# Fitting a nanobody to the helices of a UspA domain protein

The starting nanobody rests all three of its binding loops on a bacterial UspA domain-containing protein. It covers a helical stretch of the target from E33 to D45 and a neighboring patch around M88, G89 and L90.

The target sequence: MGMVSTEAPMMRRPVSPRPLVVIRFDDPNVEYEQAVYMAVNEALDRYPDAQFELVAVTPTQGNAAKVAIETTRARRNAEKVLRSLTQMGLTSDRIILSSLSNDQIDSNEVHLYIR

The starting nanobody: EVQLQASGGGLVQAGGSLRLSCAASGRTSSITTAAWFRQAPGKEREFVTAIVLSIGLTSYTDSVKGRFTISRDNAKNTVYLEMNSLKPEDTAVYYCATRVEMKGRRDLRVSAWDYWGQGTQVTVSS

Predicted structure:
């Protein structure tokens, strides 16, 4: 999967790959479902056959043990978001789950992209 | 398959209220979104309101905002439309509809909905 930053290149719309949503799990109970739903709905208004990618983003600040823990958390968080989306009716064949590391963040994130 | 039964229509005076019900049966675990449409005589069926069953997110056509409220009771597989401050132009047959796949919020086409009820008549006299 991608091991690079999710920073969008300076390509303009629709070719700029910016995330639709960035979910920060600095609160493990963050409420994301409405924001994610609305973003996917807006994307489907423009692109009814759109594909989506959920990226589990692991902070890599700290020692190897901390990074391993954060990697497991990032995967679990992305899987939670995936289950929410499929429960809302977005079929799983439209969603790619991937991961990357980022040394510029201090908490787990999940990024949602249109592809 | 999913079957939908709409009920609760009737005759009311302008300014009055009605509550419609839409009961779903069959393979209801697959439906994700429910909506109400209406069709006035001589007009095309038009979107009124929708609710996302899992999260309770609602949307309304502009002409009913503030007057109509959609709600759901997932345990009973039932969706409701509470209509207040009714106007003669609200007169129509009201249909409930459900769908399986997530669609865009602006996708209000009749063809985007998988299952339909028979409809219930609402008549608002002046």
């Amino acid at each position: 999967m991608g091991m690079v930053s999710t920073e969008a290149p300076m390509m303009r719309r629709p070719v700029s790959p910016r995330p639709l949503v960035v979910i920060r799990f600095d609160d493990p109970n963050v409420e994301y479902e409405q924001a994610v739903y609305m973003a996917v709905n807006e994307a489907l208004d423009r692109y009814p056959d759109a594909q989506f990618e959920l990226v589990a983003v692991t902070p890599t600040q700290g020692n190897a043990a901390k990074v391993a823990i954060e990697t497991t958390r990032a995967r679990r968080n992305a899987e939670k978001v995936l289950r929410s989306l499929t429960q809302m009716g977005l079929t799983s064949d439209r969603i790619i789950l991937s991961s990357l590391s980022n040394d510029q963040i201090d908490s787990n994130e999940v990024h949602l992209y249109i592809r | 398959e999913v079957q939908l039964q709409a009920s609760g229509g009737g005759l009311v005076q302008a300014g009055g209220s009605l509550r419609l019900s839409c009961a779903a049966s069959g393979r209801t675990s697959s439906i994700t979104t429910a909506a109400w449409f209406r069709q006035a005589p001589g007009k095309e069926r038009e979107f009124v309101t929708a609710i996302v069953l899992s999260i309770g997110l609602t949307s309304y056509t502009d002409s009913v905002k503030g007057r109509f409220t959609i709600s759901r009771d997932n345990a009973k597989n039932t969706v409701y439309l509470e209509m207040n401050s009714l106007k003669p132009e609200d007169t129509a047959v009201y249909y409930c509809a459900t769908r399986v796949e997530m669609k865009g919020r602006r996708d209000l086409r009749v063809s985007a909905w998988d299952y339909w009820g028979q409809g219930t008549q609402v008549t608002v006299s002046s």

Residues are numbered sequentially along each chain, not by an antibody scheme. In CDR1, T32 lies against target M88 and G89. In CDR2, V52, I55 and L57 gather around target Y37, with I55 also reaching E33. In CDR3, M102 touches target Y37, V40, N41, L44, G89 and L90, and shares a backbone hydrogen bond with G89. Further along, the backbone of K103 hydrogen-bonds to target N41, and those of R105 and R106 to target D45.

All structures and effects on binding here are computed, not measured. Each mutant is compared with the parent, meaning the best design so far.

## CDR3 between the helix and the G89 loop

What happens with M102I, L108D and V110P in CDR3? The mutant is strongly disfavored by the calculation and has no reliable pose. Isoleucine branches close to the backbone and may fit the six surrounding target residues less well than flexible methionine. L108 and V110 have no steady target contact, but a new charge and a proline could reshape the loop.

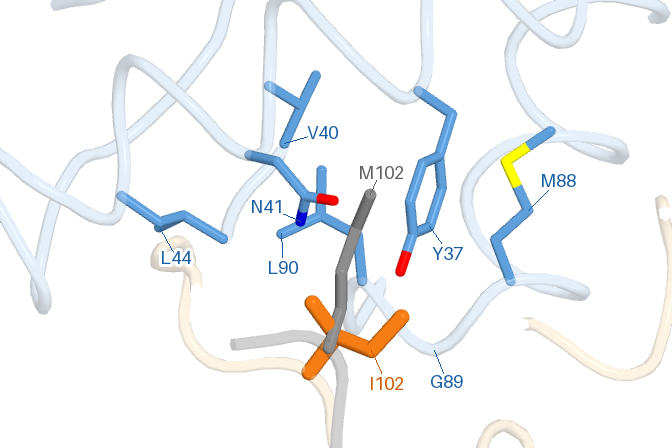
M102I is laid onto the parent's pose near target Y37, V40 and L44, with the old side chain gray, the new one orange and the target's residues blue. In every panel, a dashed line is a polar contact in that particular model; the text goes by what most predictions agree on, which may be fewer bonds.

How do the consecutive mutations M102Y, K103M and G104T fare? The calculation strongly disfavors them, and the binder cannot be placed with confidence. Tyrosine brings a rigid ring to methionine's site, while threonine adds bulk where G104 skims target N41, L44 and D45. K103 bonds to N41 through its backbone, so its side chain is a less obvious suspect.

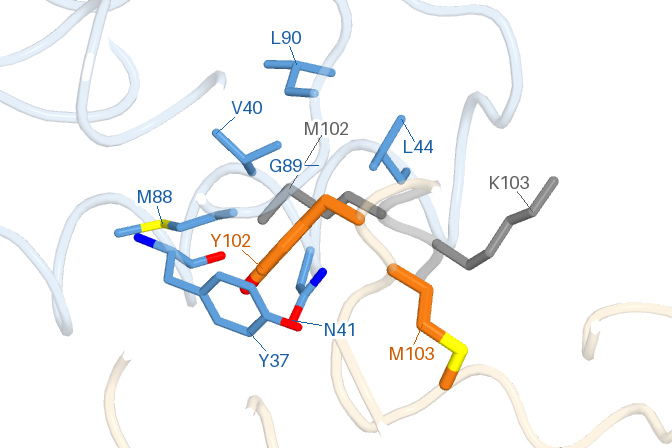
M102Y and K103M are laid onto the parent's pose beside target Y37, N41 and L44.

What about M102K with R105Y and R106K? This mutant is also strongly disfavored, with no dependable structure. Lysine is about as long as methionine, but it would put a charge near the target's hydrophobic V40, L44 and L90. R105Y also removes a positive charge near target D45, so the cause cannot be pinned on one position.

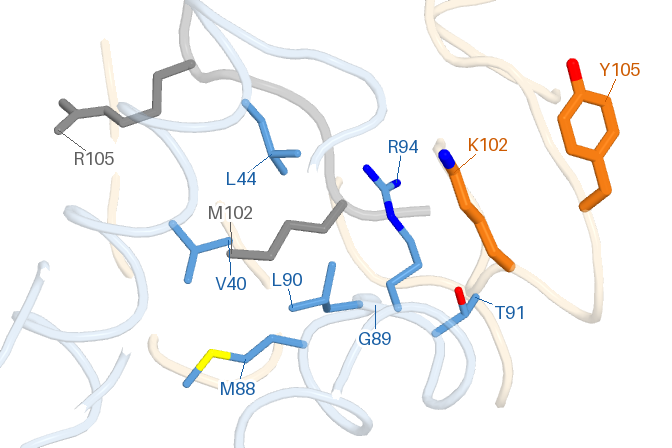
M102K and R105Y are laid onto the parent's pose, with target V40, L44, L90 and R94.

## CDR1 and the residues around Y37

Does T33V in CDR1 work with L57Y in CDR2? The pair is disfavored by the calculation. Neither threonine nor valine at binder position 33 makes steady contact with the target. Y57 keeps leucine's contact with target Y37 and adds Q34. In CDR3, M102 gains target M88, and the backbone bond to N41 passes from K103 to G104. These contacts do not explain the drop.

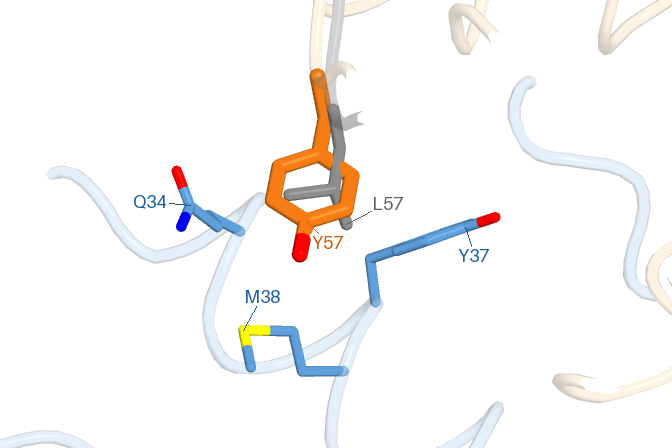
L57Y is shown beside target Q34, Y37 and M38.

How does the design respond to T32V, V100T and M102F? The calculation strongly disfavors the combination and finds no trustworthy pose. Valine keeps the shape of T32 but removes its hydroxyl beside target M88 and G89, and V100T makes the reverse swap at the edge of G89. Phenylalanine, like tyrosine, may be too broad for position 102, though neither is tested alone.

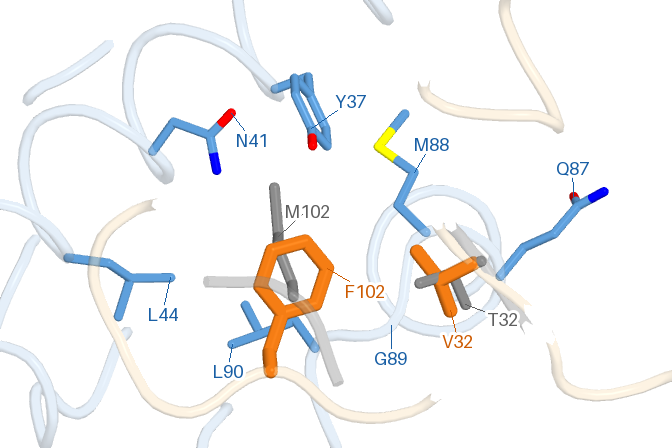
M102F and T32V are laid onto the parent's pose near target Y37, M88 and G89.

What if only CDR1 changes, through T32Q and T33M? The result is strongly disfavored, and the binder's placement becomes uncertain. Both side chains are longer than the threonines they replace. Since T32 already lies against target M88 and G89, crowding is a plausible cause.

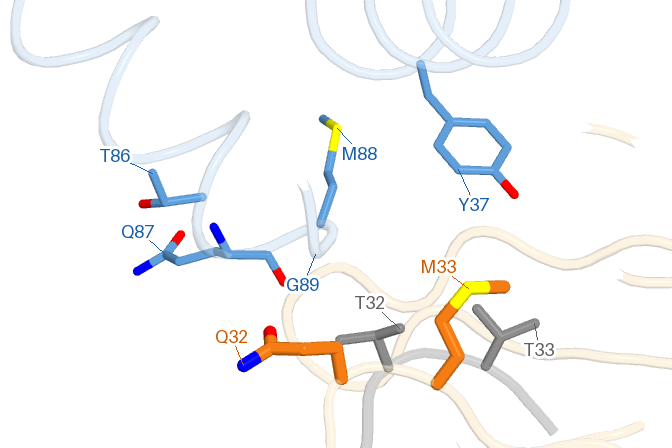
T32Q and T33M are shown near target Q87, M88 and G89.

## Along the helix from D45 to Q34

Where do V100T, M102I and G104S leave CDR3? The calculation disfavors this mutant. T100 only grazes target G89, as valine does. I102 keeps the backbone bond to G89 and most of methionine's packing, but loses target N41.

S104 packs against target D45 and hydrogen-bonds to it, where glycine makes only light contact. Meanwhile R105 gains target Y37, and both R105 and R106 lose their backbone bonds to D45. The serine may be competing with the loop's own backbone for that carboxylate.

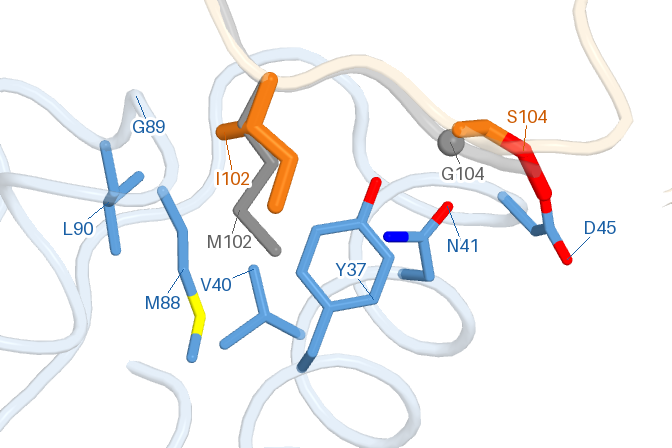
M102I and G104S are shown with target Y37, N41, D45 and G89.

What comes of pairing L57F with R106G? This mutant is favored by the calculation and becomes the parent, carrying both mutations forward. Where leucine touches only target Y37, F57 spreads across Q34, Y37 and M38. G106 gives up arginine's packing and backbone bond at target D45.

The rest of the interface shifts too. S54 gains target Q87, M102 trades L90 for M88, I55 leaves Y37, and K103 loses its bond to N41. An aromatic ring suits a tyrosine and methionine surface, but tyrosine at 57 was part of a disfavored mutant. The ring's contribution cannot be separated from that of the glycine.

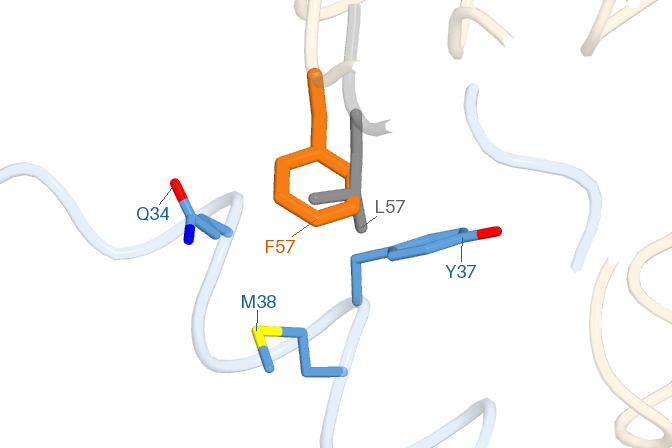
L57F is shown against target Q34, Y37 and M38.

How do I55V and F57L play out in CDR2? They are disfavored by the calculation. I55 packs against target E33 and M88, whereas the shorter valine only brushes M88. L57 touches target E33, Q34 and Y37 but misses M38. Trimming both side chains probably loosens the fit, and the loss could come from either one.

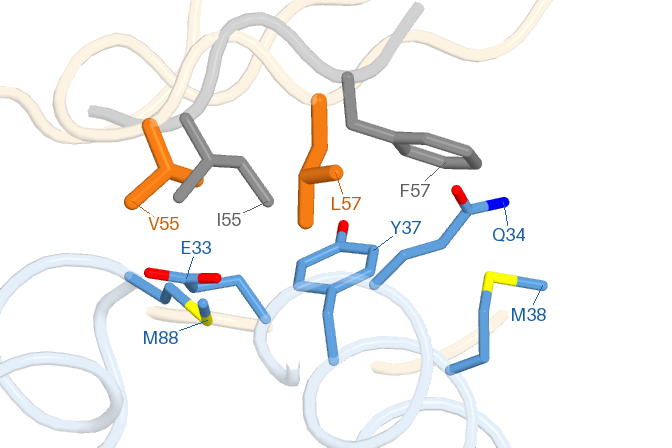
F57L and I55V are shown near target E33, Y37, M38 and M88.

## The center and rim of the site

Can the loops accommodate V52P and R105H? The calculation strongly disfavors the pair, leaving no clear pose. V52 packs against target Y37, and proline would constrain the CDR2 backbone there. R105 only lightly touches target D45 in this parent, but a mostly neutral histidine could give up some longer-range attraction.

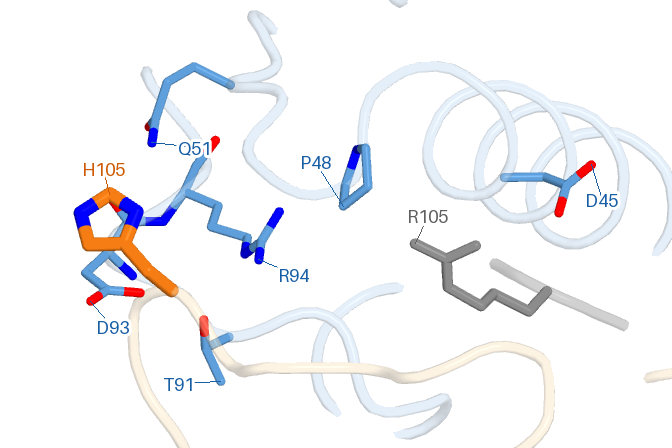
R105H is laid onto the parent's pose, with target D45, P48 and R94.

What is the effect of R99Y with R105K? Together they are strongly disfavored, and no convincing complex emerges. The parent's R99 hydrogen-bonds to target Y37, a bond that tyrosine's different shape may not reproduce. Lysine preserves the charge near target D45, which makes R99Y the likelier cause, though that is an inference.

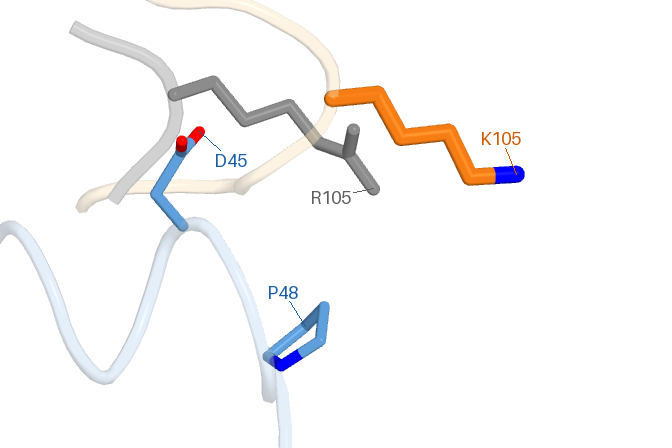
R105K is laid onto the parent's pose near target D45 and P48.

Do S54I and V100T shift the balance? The calculation disfavors them. I54 packs against target Q87 just as serine does, and position 100 still only skims G89. Binder R109 even gains a salt bridge with target D45. The contacts offer no clear reason, although a hydrophobic side chain may suit a polar glutamine less well.

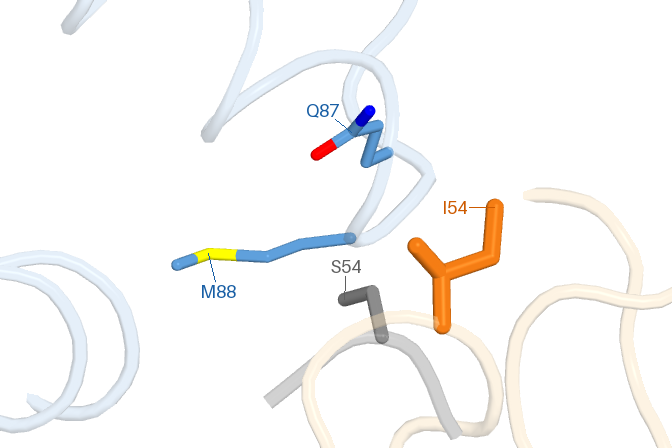
S54I is shown beside target Q87 and M88.

And S54G, V100A and G104Y together? This mutant is strongly disfavored by the calculation, with no well-defined pose. The first two mutations remove side-chain atoms near target Q87 and G89. The third puts a large ring where glycine runs close to target N41, L44 and D45, which could push CDR3 off the helix.

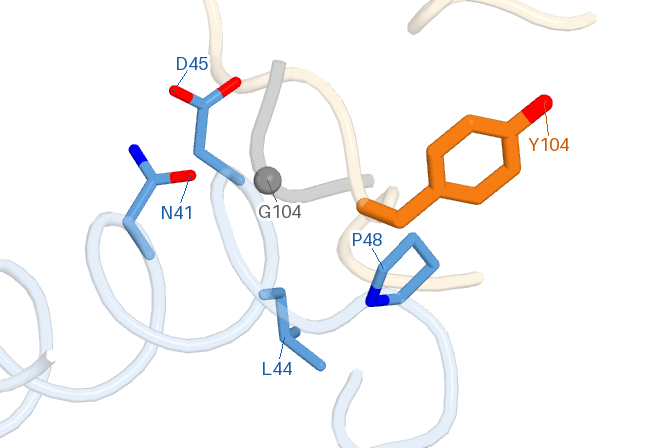
G104Y is shown with target N41, L44 and D45.

## The two sides of Y37 and M88

How does F57L do alongside M102I? The calculation strongly disfavors the combination and cannot settle on a pose. The parent's F57 covers target Q34, Y37 and M38, while M102 spans Y37, V40, N41, M88 and G89. Each replacement has appeared in a mutant that kept a pose, so altering both flanks of Y37 at once may be the difficulty.

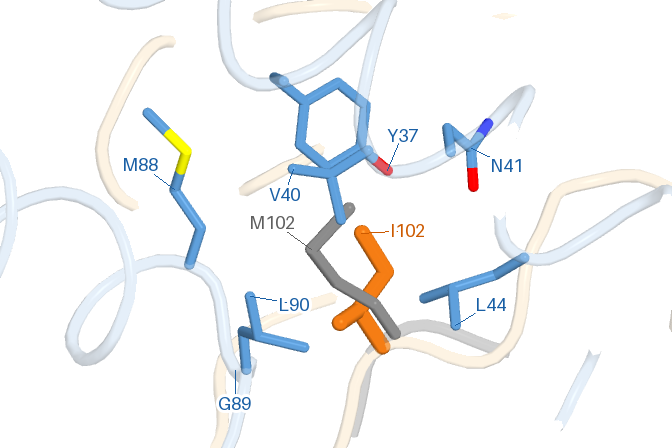
M102I is shown among target Y37, V40, N41 and M88.

What happens when T33N, F57A and G106K change all three loops? The mutant is favored by the calculation and becomes the parent. N33 hydrogen-bonds to the backbone of target M88, where threonine has no steady contact. K106 restores the packing and backbone bond at target D45 that glycine lacks, placing a positive charge by an acidic residue.

A57 keeps only target Y37, losing Q34 and M38. However, I55 returns to Y37, R105 picks up M38, and binder E101 forms a salt bridge with target R94. The new polar contacts may outweigh the lost ring, but no single mutation can take the credit.

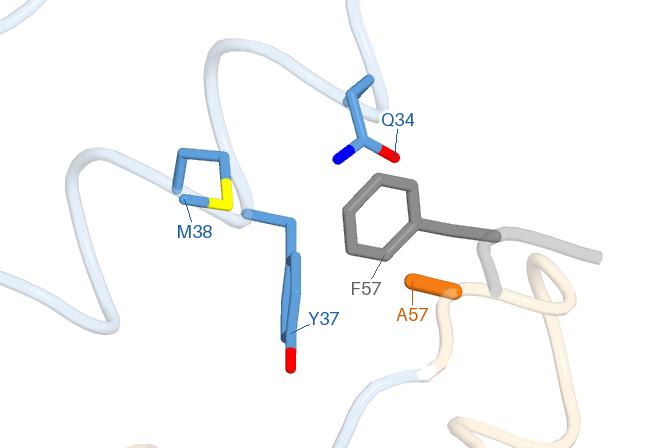
F57A is shown beside target Q34, Y37 and M38.

## What this target wants

That mutant is the best design overall. It differs from the start by T33N, L57A and R106K and is predicted to bind better, with moderate confidence in the modelled interface.

Its sequence: EVQLQASGGGLVQAGGSLRLSCAASGRTSSITNAAWFRQAPGKEREFVTAIVLSIGATSYTDSVKGRFTISRDNAKNTVYLEMNSLKPEDTAVYYCATRVEMKGRKDLRVSAWDYWGQGTQVTVSS

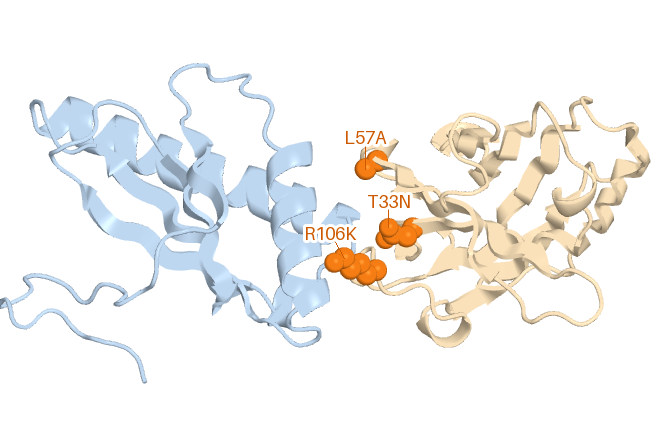
The whole final complex is shown with the target pale blue, the binder pale orange and the side chains that differ from the start as orange spheres.

The predictions favor a flexible, unbranched hydrophobic side chain at binder position 102, bridging the target's Y37–L44 stretch and M88–L90 patch, with a backbone bond to G89. Every mutant that replaces this methionine is disfavored, although each carries other mutations too. Hydrophobic V52 and I55 cover target Y37, while position 57 can be as small as alanine in the right company.

Around that core, the calculation favors small residues at 32 and 54 and glycine at 104. The best design adds asparagine at 33 for the backbone of target M88, uses E101 to meet target R94, and holds basic residues at 105 and 106 with their backbones bonded to target D45.

The changes to avoid, judging from these combined mutations, are rings, branching or charge at 102, added bulk at 32 or 104, proline at 52, and loss of R99. Extra contacts alone do not ensure better predicted binding, since several disfavored mutants gain them.